The surface covered by the binder lay where helices met a β-strand on the target, a RelE/StbE family mRNA interferase toxin from a type II toxin-antitoxin system of Candidatus Beckwithbacteria. The binder was a nanobody of 121 residues.

Target sequence: MTGKTVKIEFSSAFSRHLKKLNPQIRKKLPALMVIFSGDPFHRRLKTHKLTGKLKDKYTFSLAPNLRIVFTFIDNNQTALFIDIGAHNQVYR

Starting nanobody: DVQLVESGGGLVQPGGSLRLSCAASGFTFSDYTVGWFRQAPGKEREFIGSIDGKHYILTYAVSEKGRFTISRDNSKNTLYLQMNSLRPEDTAVYYCAASSDMFILFDVDYWGQGTLVTVSS

Backbone model:
Amino acid sequence: MTGKTVKIEFSSAFSRHLKKLNPQIRKKLPALMVIFSGDPFHRRLKTHKLTGKLKDKYTFSLAPNLRIVFTFIDNNQTALFIDIGAHNQVYR
Amino acid sequence: DVQLVESGGGLVQPGGSLRLSCAASGFTFSDYTVGWFRQAPGKEREFIGSIDGKHYILTYAVSEKGRFTISRDNSKNTLYLQMNSLRPEDTAVYYCAASSDMFILFDVDYWGQGTLVTVSS
């Protein structure tokens, strides 16, 4: 068992926003999570490290102008999904 | 006829371990995300974690850091929950759940009947 995948944890904020997403957009996330679990920095995700007040946090793209904010925990074995939102909601 | 049947619950001392099983029938198990929830007396049902059928992506609630391990065996149509370092606050009815949506938190298609876990000295 070599190619271990990254585990994913959901914050309460992430879960609340996920519940409110348009179902057609939400359907895109499973495929992205497969890619993410194998390589969080895969090109299709467009992962960016955040700066300033959000240091040590990252985003990846779910849809146009809609991104997921996450951070690594547990020696990078787990990604904590912190939030989902439009660009101005997650970058403020 | 869809069934999810939990087993393995019981009385255990603090610090102990239990392994819960959930036997599934009546649907194509490998097409479903399966997971565990629990409900303590007087509280709302709480997500523990899930594992999807195709890629085995594990998703956990933050509060279960490393004490609980979810696994599945598609050849036996069975979902497992290994619980270690049990505490009195883990006392609850534990429910197996299945969903055709990866986000089982929001769209559970089938629930089990539950198995009681009591952690008490």
């Amino acid at each position: 068992m070599t190619g271990k995948t990254v585990k994913i944890e959901f914050s309460s904020a992430f879960s609340r926003h996920l519940k409110k997403l348009n179902p057609q957009i939400r359907k895109k996330l499973p495929a992205l999570m497969v890619i993410f679990s194998g390589d969080p920095f895969h090109r299709r995700l467009k992962t960016h490290k955040l700066t300033g007040k959000l240091k040590d946090k990252y985003t990846f793209s779910l849809a146009p102008n809609l991104r997921i904010v996450f951070t690594f925990i547990d020696n990078n074995q787990t990604a904590l999904f912190i939030d989902i939102g439009a660009h101005n909601q997650v970058y403020r | 006829d869809v069934q999810l049947v939990e087993s393995g619950g019981g009385l255990v001392q603090p610090g102990g371990s239990l392994r819960l099983s959930c036997a599934a029938s009546g649907f194509t198990f490998s097409d479903y995300t399966v997971g565990w929830f629990r409900q303590a007396p007087g509280k709302e049902r709480e997500f523990i974690g899930s594992i999807d059928g195709k890629h085995y992506i594990l998703t956990y609630a933050v509060s279960e850091k490393g004490r609980f391990t979810i696994s599945r065996d598609n050849s036996k149509n069975t979902l497992y929950l290994q619980m270690n370092s049990l505490r009195p606050e883990d006392t609850a009815v534990y429910y197996c759940a299945a969903s055709s949506d990866m986000f089982i938190l929001f769209d559970v298609d089938y629930w089990g009947q539950g198995t009681l876990v009591t952690v008490s000295s």

Residues are numbered sequentially along each chain, not by an antibody scheme. On the target, the strand presented K7, I8, E9 and F10, while the helices supplied nonpolar L18, L29, P30, M33 and V34 alongside basic K19 and R26. The nanobody reached this surface through CDR2, CDR3 and framework residue Y60.

Structures were modelled rather than measured, and computation also decided whether each substitution helped binding, hurt it or left it alone. Every step was made on, and compared with, the best design so far, called the baseline.

## Step 1: L58E

In CDR2, L58 lay against target K7 and shared a backbone hydrogen bond with target I8. The L58E substitution was predicted to be beneficial and entered the baseline. Glutamate kept both interactions and added a salt bridge to K7, so pairing opposite charges probably explained the gain.

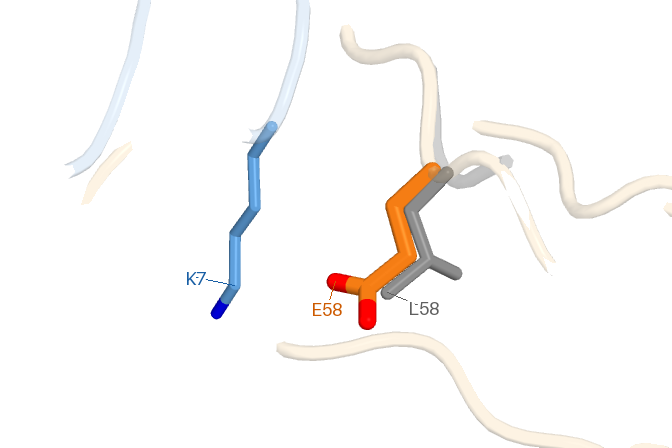
L58E beside target K7, with the old side chain in gray, the new one in orange and target residues in blue. These views use one predicted model apiece and draw its polar contacts as dashes; only those that persist from model to model count as bonds in the text.

## Step 2: H55K

H55K replaced a CDR2 histidine that touched target V34. The variant was a poorer predicted binder and was set aside. It could not be placed reliably on the target, but a flexible, charged lysine plausibly suited the nonpolar valine less well than a flat ring did.

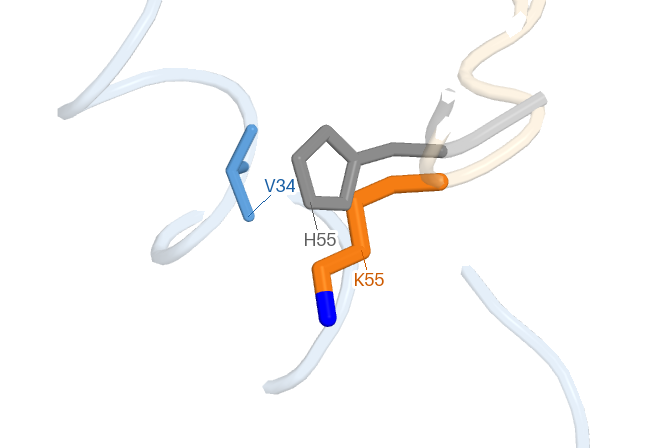
H55K beside target V34.

## Step 3: I57T/T59Q

Before this CDR2 pair was changed, I57 contacted target M33 and V34, and T59 contacted target F10. I57T/T59Q was predicted to be severely damaging, and the baseline stood. No dependable binding geometry emerged. Greater polarity against a hydrophobic patch may have been responsible, though the two effects could not be separated.

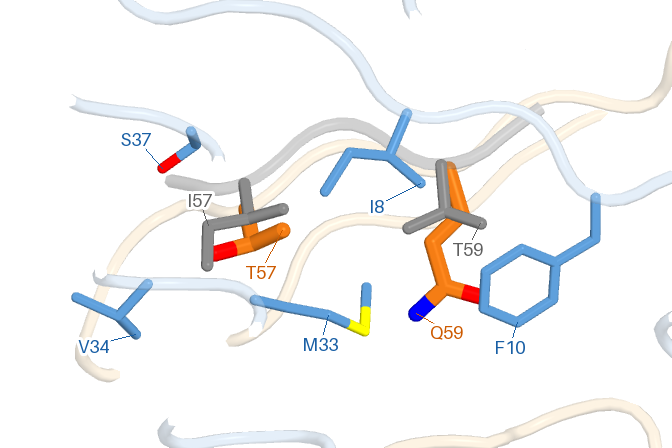
I57T/T59Q with target I8, F10, M33, V34 and S37.

## Step 4: I57W

I57W put tryptophan where the binder's isoleucine had rested against target M33 and V34. It was predicted to diminish binding and was not kept. The new contacts were uncertain, but the indole may have been too bulky to sit against this helix.

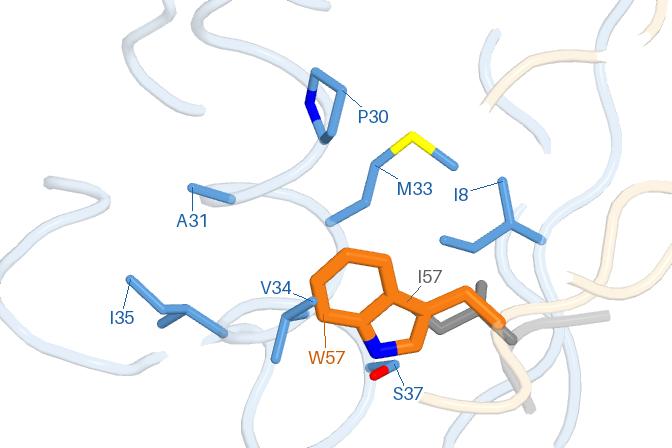
I57W, laid onto the baseline's pose, with target residues including M33, V34 and S37.

## Step 5: H55W/I57F

Binder H55 and I57 both touched target V34, and I57 also reached M33. H55W/I57F gave a far poorer predicted binder, leaving the baseline unchanged. Its position on the target was unresolved. Enlarging two nearby side chains could have crowded the helix, although neither could be blamed individually.

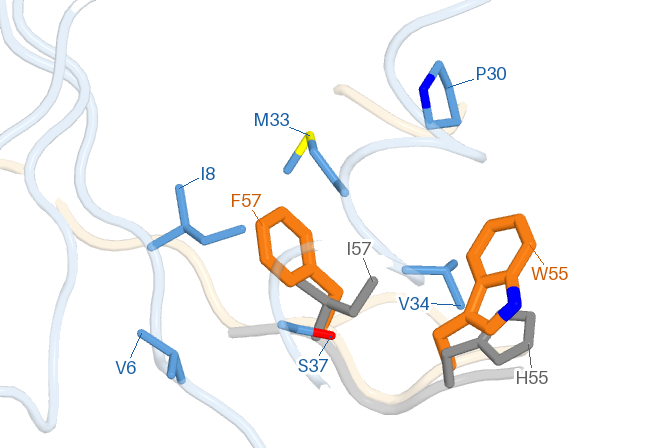
H55W/I57F, laid onto the baseline's pose, with target residues including P30, M33, V34 and S37.

## Step 6: F103D

In CDR3, F103 sat among target F10, L18, R26, L29, P30 and M33. F103D was predicted to be strongly deleterious and was discarded. The modelled complex was too uncertain to interpret. Even with R26 nearby, this pocket was mostly nonpolar, and a short carboxylate would probably have filled it poorly while being costly to remove from water.

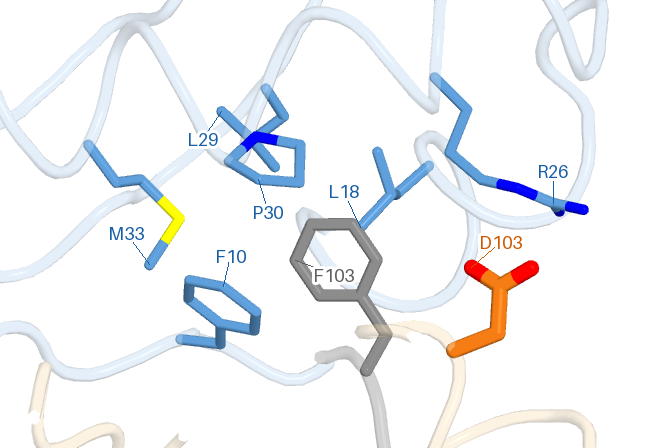
F103D among target F10, L18, R26, L29, P30 and M33.

## Step 7: F103A/F106W

F103A/F106W shrank the binder residue in that pocket and enlarged its CDR3 neighbour F106, which touched target L18 and K19. The pair was predicted to diminish binding and was not carried forward.

A103 made no lasting contact, while W106 met target L18 and R26. Binder V62 gained a backbone hydrogen bond with target F10 and a contact with S11. The vacated pocket may have outweighed these additions, but the tryptophan could also have contributed to the loss.

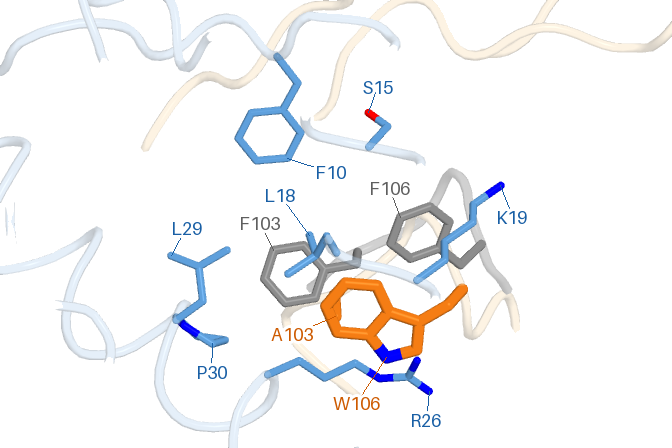
F103A/F106W with target F10, S15, L18, K19, R26, L29 and P30.

## Step 8: I57Q

I57Q exchanged the binder's branched hydrocarbon next to target M33 and V34 for a polar amide. It was predicted to be highly damaging, so isoleucine stayed. No trustworthy placement was obtained. Taken with I57W, the result suggested that this position needed both nonpolar character and moderate size.

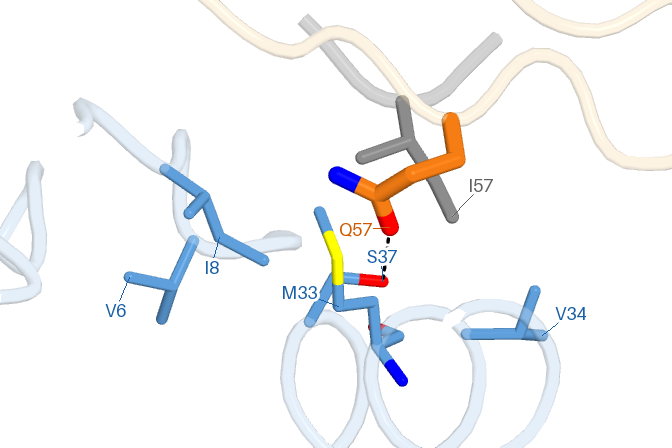
I57Q with target V6, I8, M33, V34 and S37.

## Step 9: E58A/L105V

Binder E58 held the salt bridge to target K7, and L105 in CDR3 leaned on target F10. E58A/L105V was a much poorer predicted binder and was dropped. Its contacts could not be assigned with confidence. Alanine could not pair with the lysine's charge, and valine may have fallen short of F10; either or both could have mattered.

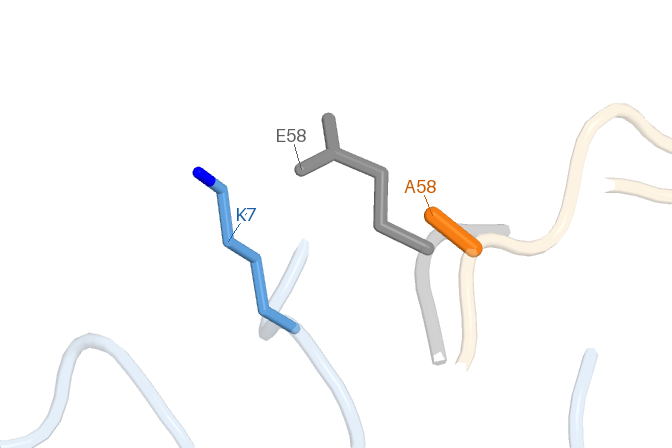
The E58A substitution beside target K7.

## Step 10: T59V/F106I

Binder T59 faced target F10, and F106 lay against target L18 and K19. T59V/F106I was predicted to boost binding greatly, and both substitutions joined L58E in the baseline.

V59 still touched F10, whereas I106 retained L18 and K19 and also reached target R26. Binder L105 picked up a contact with K19. Valine resembles threonine with a methyl in place of the hydroxyl, which probably suited the aromatic ring, and isoleucine may have fitted the helical surface more snugly. The share due to each was not isolated.

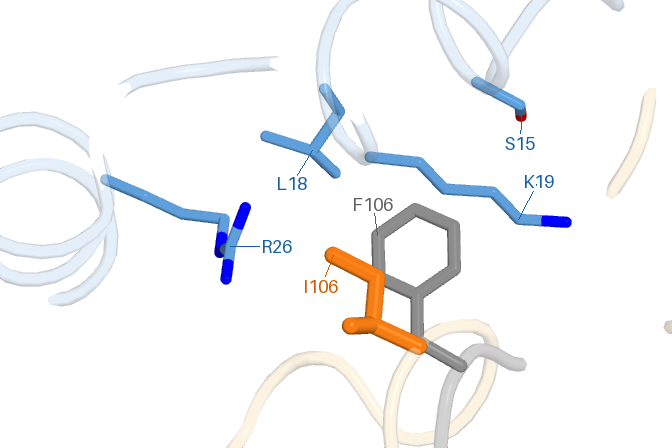
The F106I substitution with target S15, L18, K19 and R26.

## Step 11: F103L

Binder F103 still contacted target F10, L18, R26, L29, P30 and M33. F103L was predicted to be advantageous and became part of the baseline.

Leucine kept L18, R26, L29 and P30 but gave up F10 and M33, and binder L105 lost target K19. These losses did not explain the improvement. One possibility was that leucine fitted with less strain than phenylalanine while supplying the hydrophobic bulk that alanine and aspartate lacked.

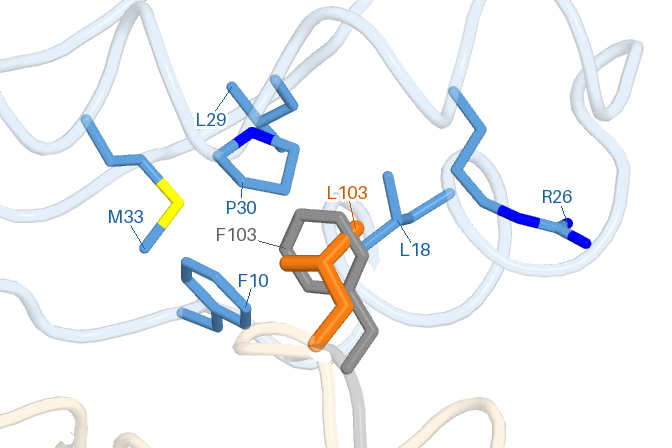
F103L among target F10, L18, R26, L29, P30 and M33.

## Step 12: V59Y

V59Y introduced a phenolic ring where the binder's valine had touched only target F10. It was predicted to be strongly deleterious, and valine was retained.

Tyrosine reached target I8, F10 and M33. Binder L105 regained target K19, but binder M102 lost its contact with M33. The ring may have intruded on space used by CDR3, so touching more of the target need not have meant fitting it better.

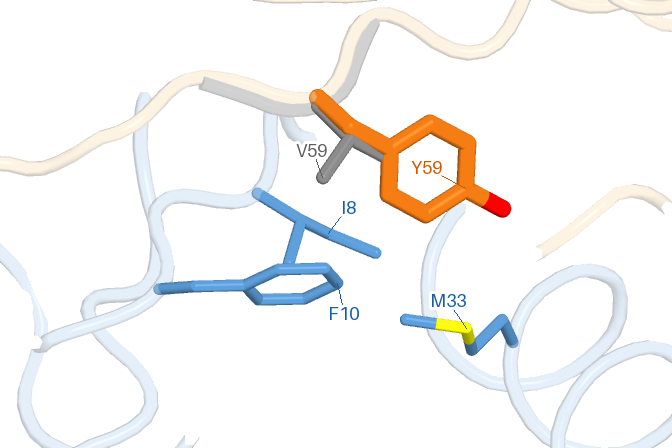
V59Y with target I8, F10 and M33.

## Step 13: G53S/V59F

In CDR2, G53 had no persistent partner on the target, while V59 sat against target F10. G53S/V59F was predicted to diminish binding sharply and was rejected.

S53 likewise found no partner, and F59 spread across target I8, F10 and M33. Binder Y60, L103 and L105 gained target E9, M33 and K19 respectively, while M102 again lost M33. Excess bulk at position 59 seemed a likely cause, though this pair alone could not establish it.

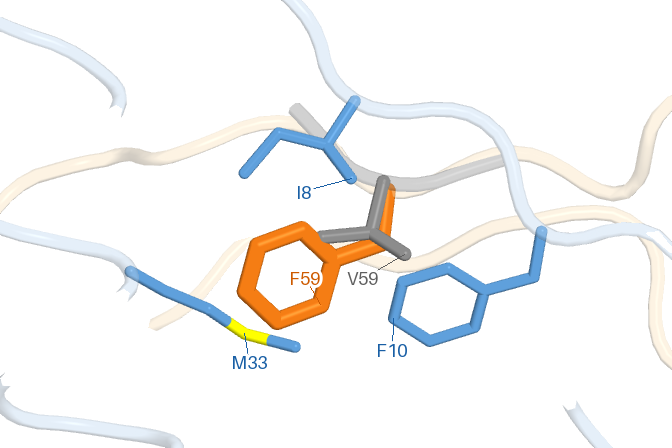
The V59F substitution of this pair, with target I8, F10 and M33.

## Step 14: V59F

V59F alone replaced the valine facing target F10, with binder G53 intact. The variant was a far poorer predicted binder, and the baseline held.

F59 contacted target I8, F10 and M33, and binder L105 gained target K19, but this time M102 kept M33. The penalty therefore required neither G53S, the tyrosine hydroxyl nor the loss of that methionine contact. The simplest inference was that an aromatic ring was too large here.

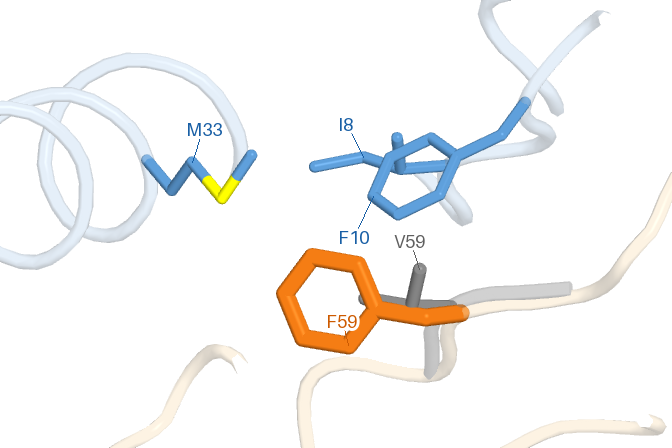
V59F with target I8, F10 and M33.

## Step 15: E58G/D101E

Binder E58 paired with target K7 and hydrogen-bonded to the I8 backbone, whereas D101 in CDR3 only grazed target P30. E58G/D101E was predicted to be very damaging and was not adopted.

G58 lost both interactions and merely brushed I8, and E101 made no consistent contact. Binder Y60 gained target K7, but I57 lost target S37 and L103 lost P30. Glycine probably loosened the strand pairing as well as removing the charge, although a contribution from D101E could not be excluded.

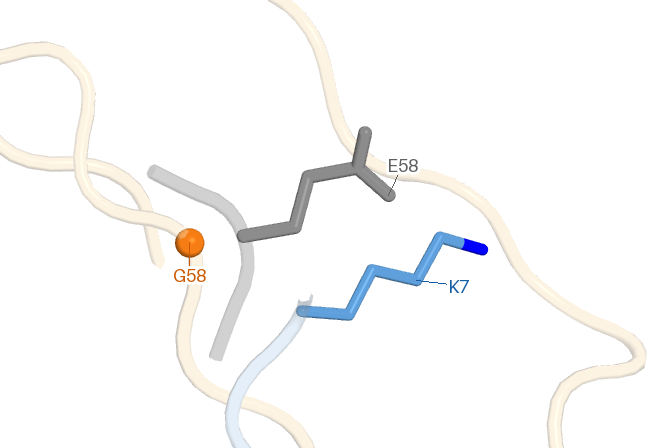
The E58G substitution beside target K7.

## Step 16: I106L

I106L moved the branch point of the binder side chain touching target L18, K19 and R26. It was predicted to be roughly neutral, and the baseline kept isoleucine. Leucine met the same residues, while binder L103 traded target R26 for F10. The site apparently accepted either aliphatic shape.

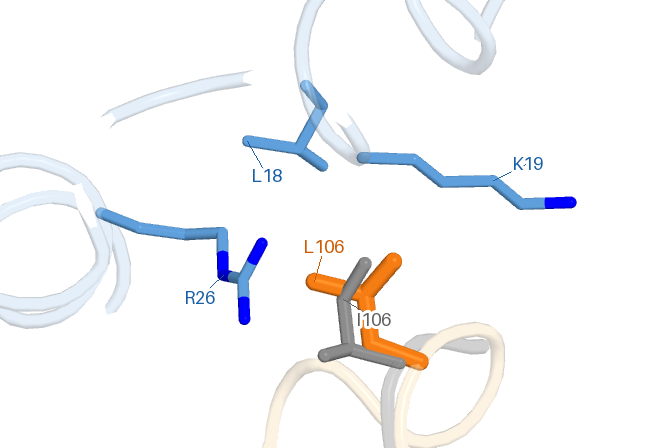
I106L with target L18, K19 and R26.

## The resulting design and the target's preferences

The best design overall came from step 11. It carried L58E/T59V/F103L/F106I and was a far better predicted binder than the start, with a confidently modelled interface.

Final nanobody: DVQLVESGGGLVQPGGSLRLSCAASGFTFSDYTVGWFRQAPGKEREFIGSIDGKHYIEVYAVSEKGRFTISRDNSKNTLYLQMNSLRPEDTAVYYCAASSDMLILIDVDYWGQGTLVTVSS

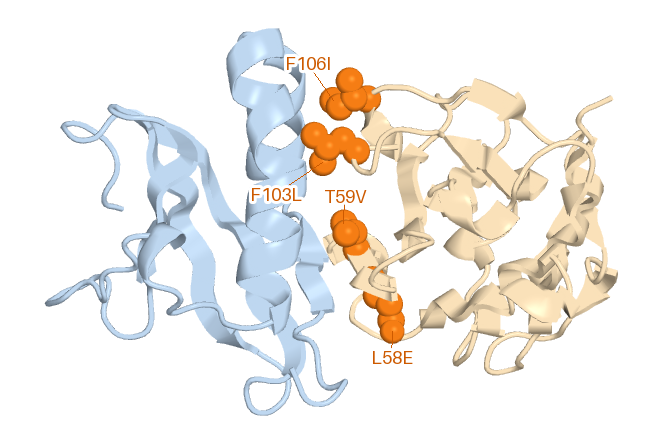
The whole final complex, with the target in pale blue, the binder in pale orange and side chains that differ from the start as orange spheres.

Along the target strand, the predictions favored backbone pairing supported by a complementary charge. Binder E58, Y60 and V62 together hydrogen-bonded to the backbone of target I8 and F10, and the glutamate formed a salt bridge with K7.

Elsewhere they mostly favored aliphatic side chains of moderate size: isoleucine at binder position 57 against target V34, valine at 59 against F10, leucine at 103 among L18, R26, L29 and P30, and isoleucine or leucine at 106 against L18, K19 and R26. Binder H55, M102 and L105 completed the interface.

The predictions disfavored aromatic rings at 57 or 59, lysine at 55, glutamine at 57 and aspartate at 103. Very small residues at 58 or 103 also fared poorly, though they were tried only in pairs. On this surface, predicted binding appeared to depend more on matching side-chain size and polarity to each site than on adding contacts.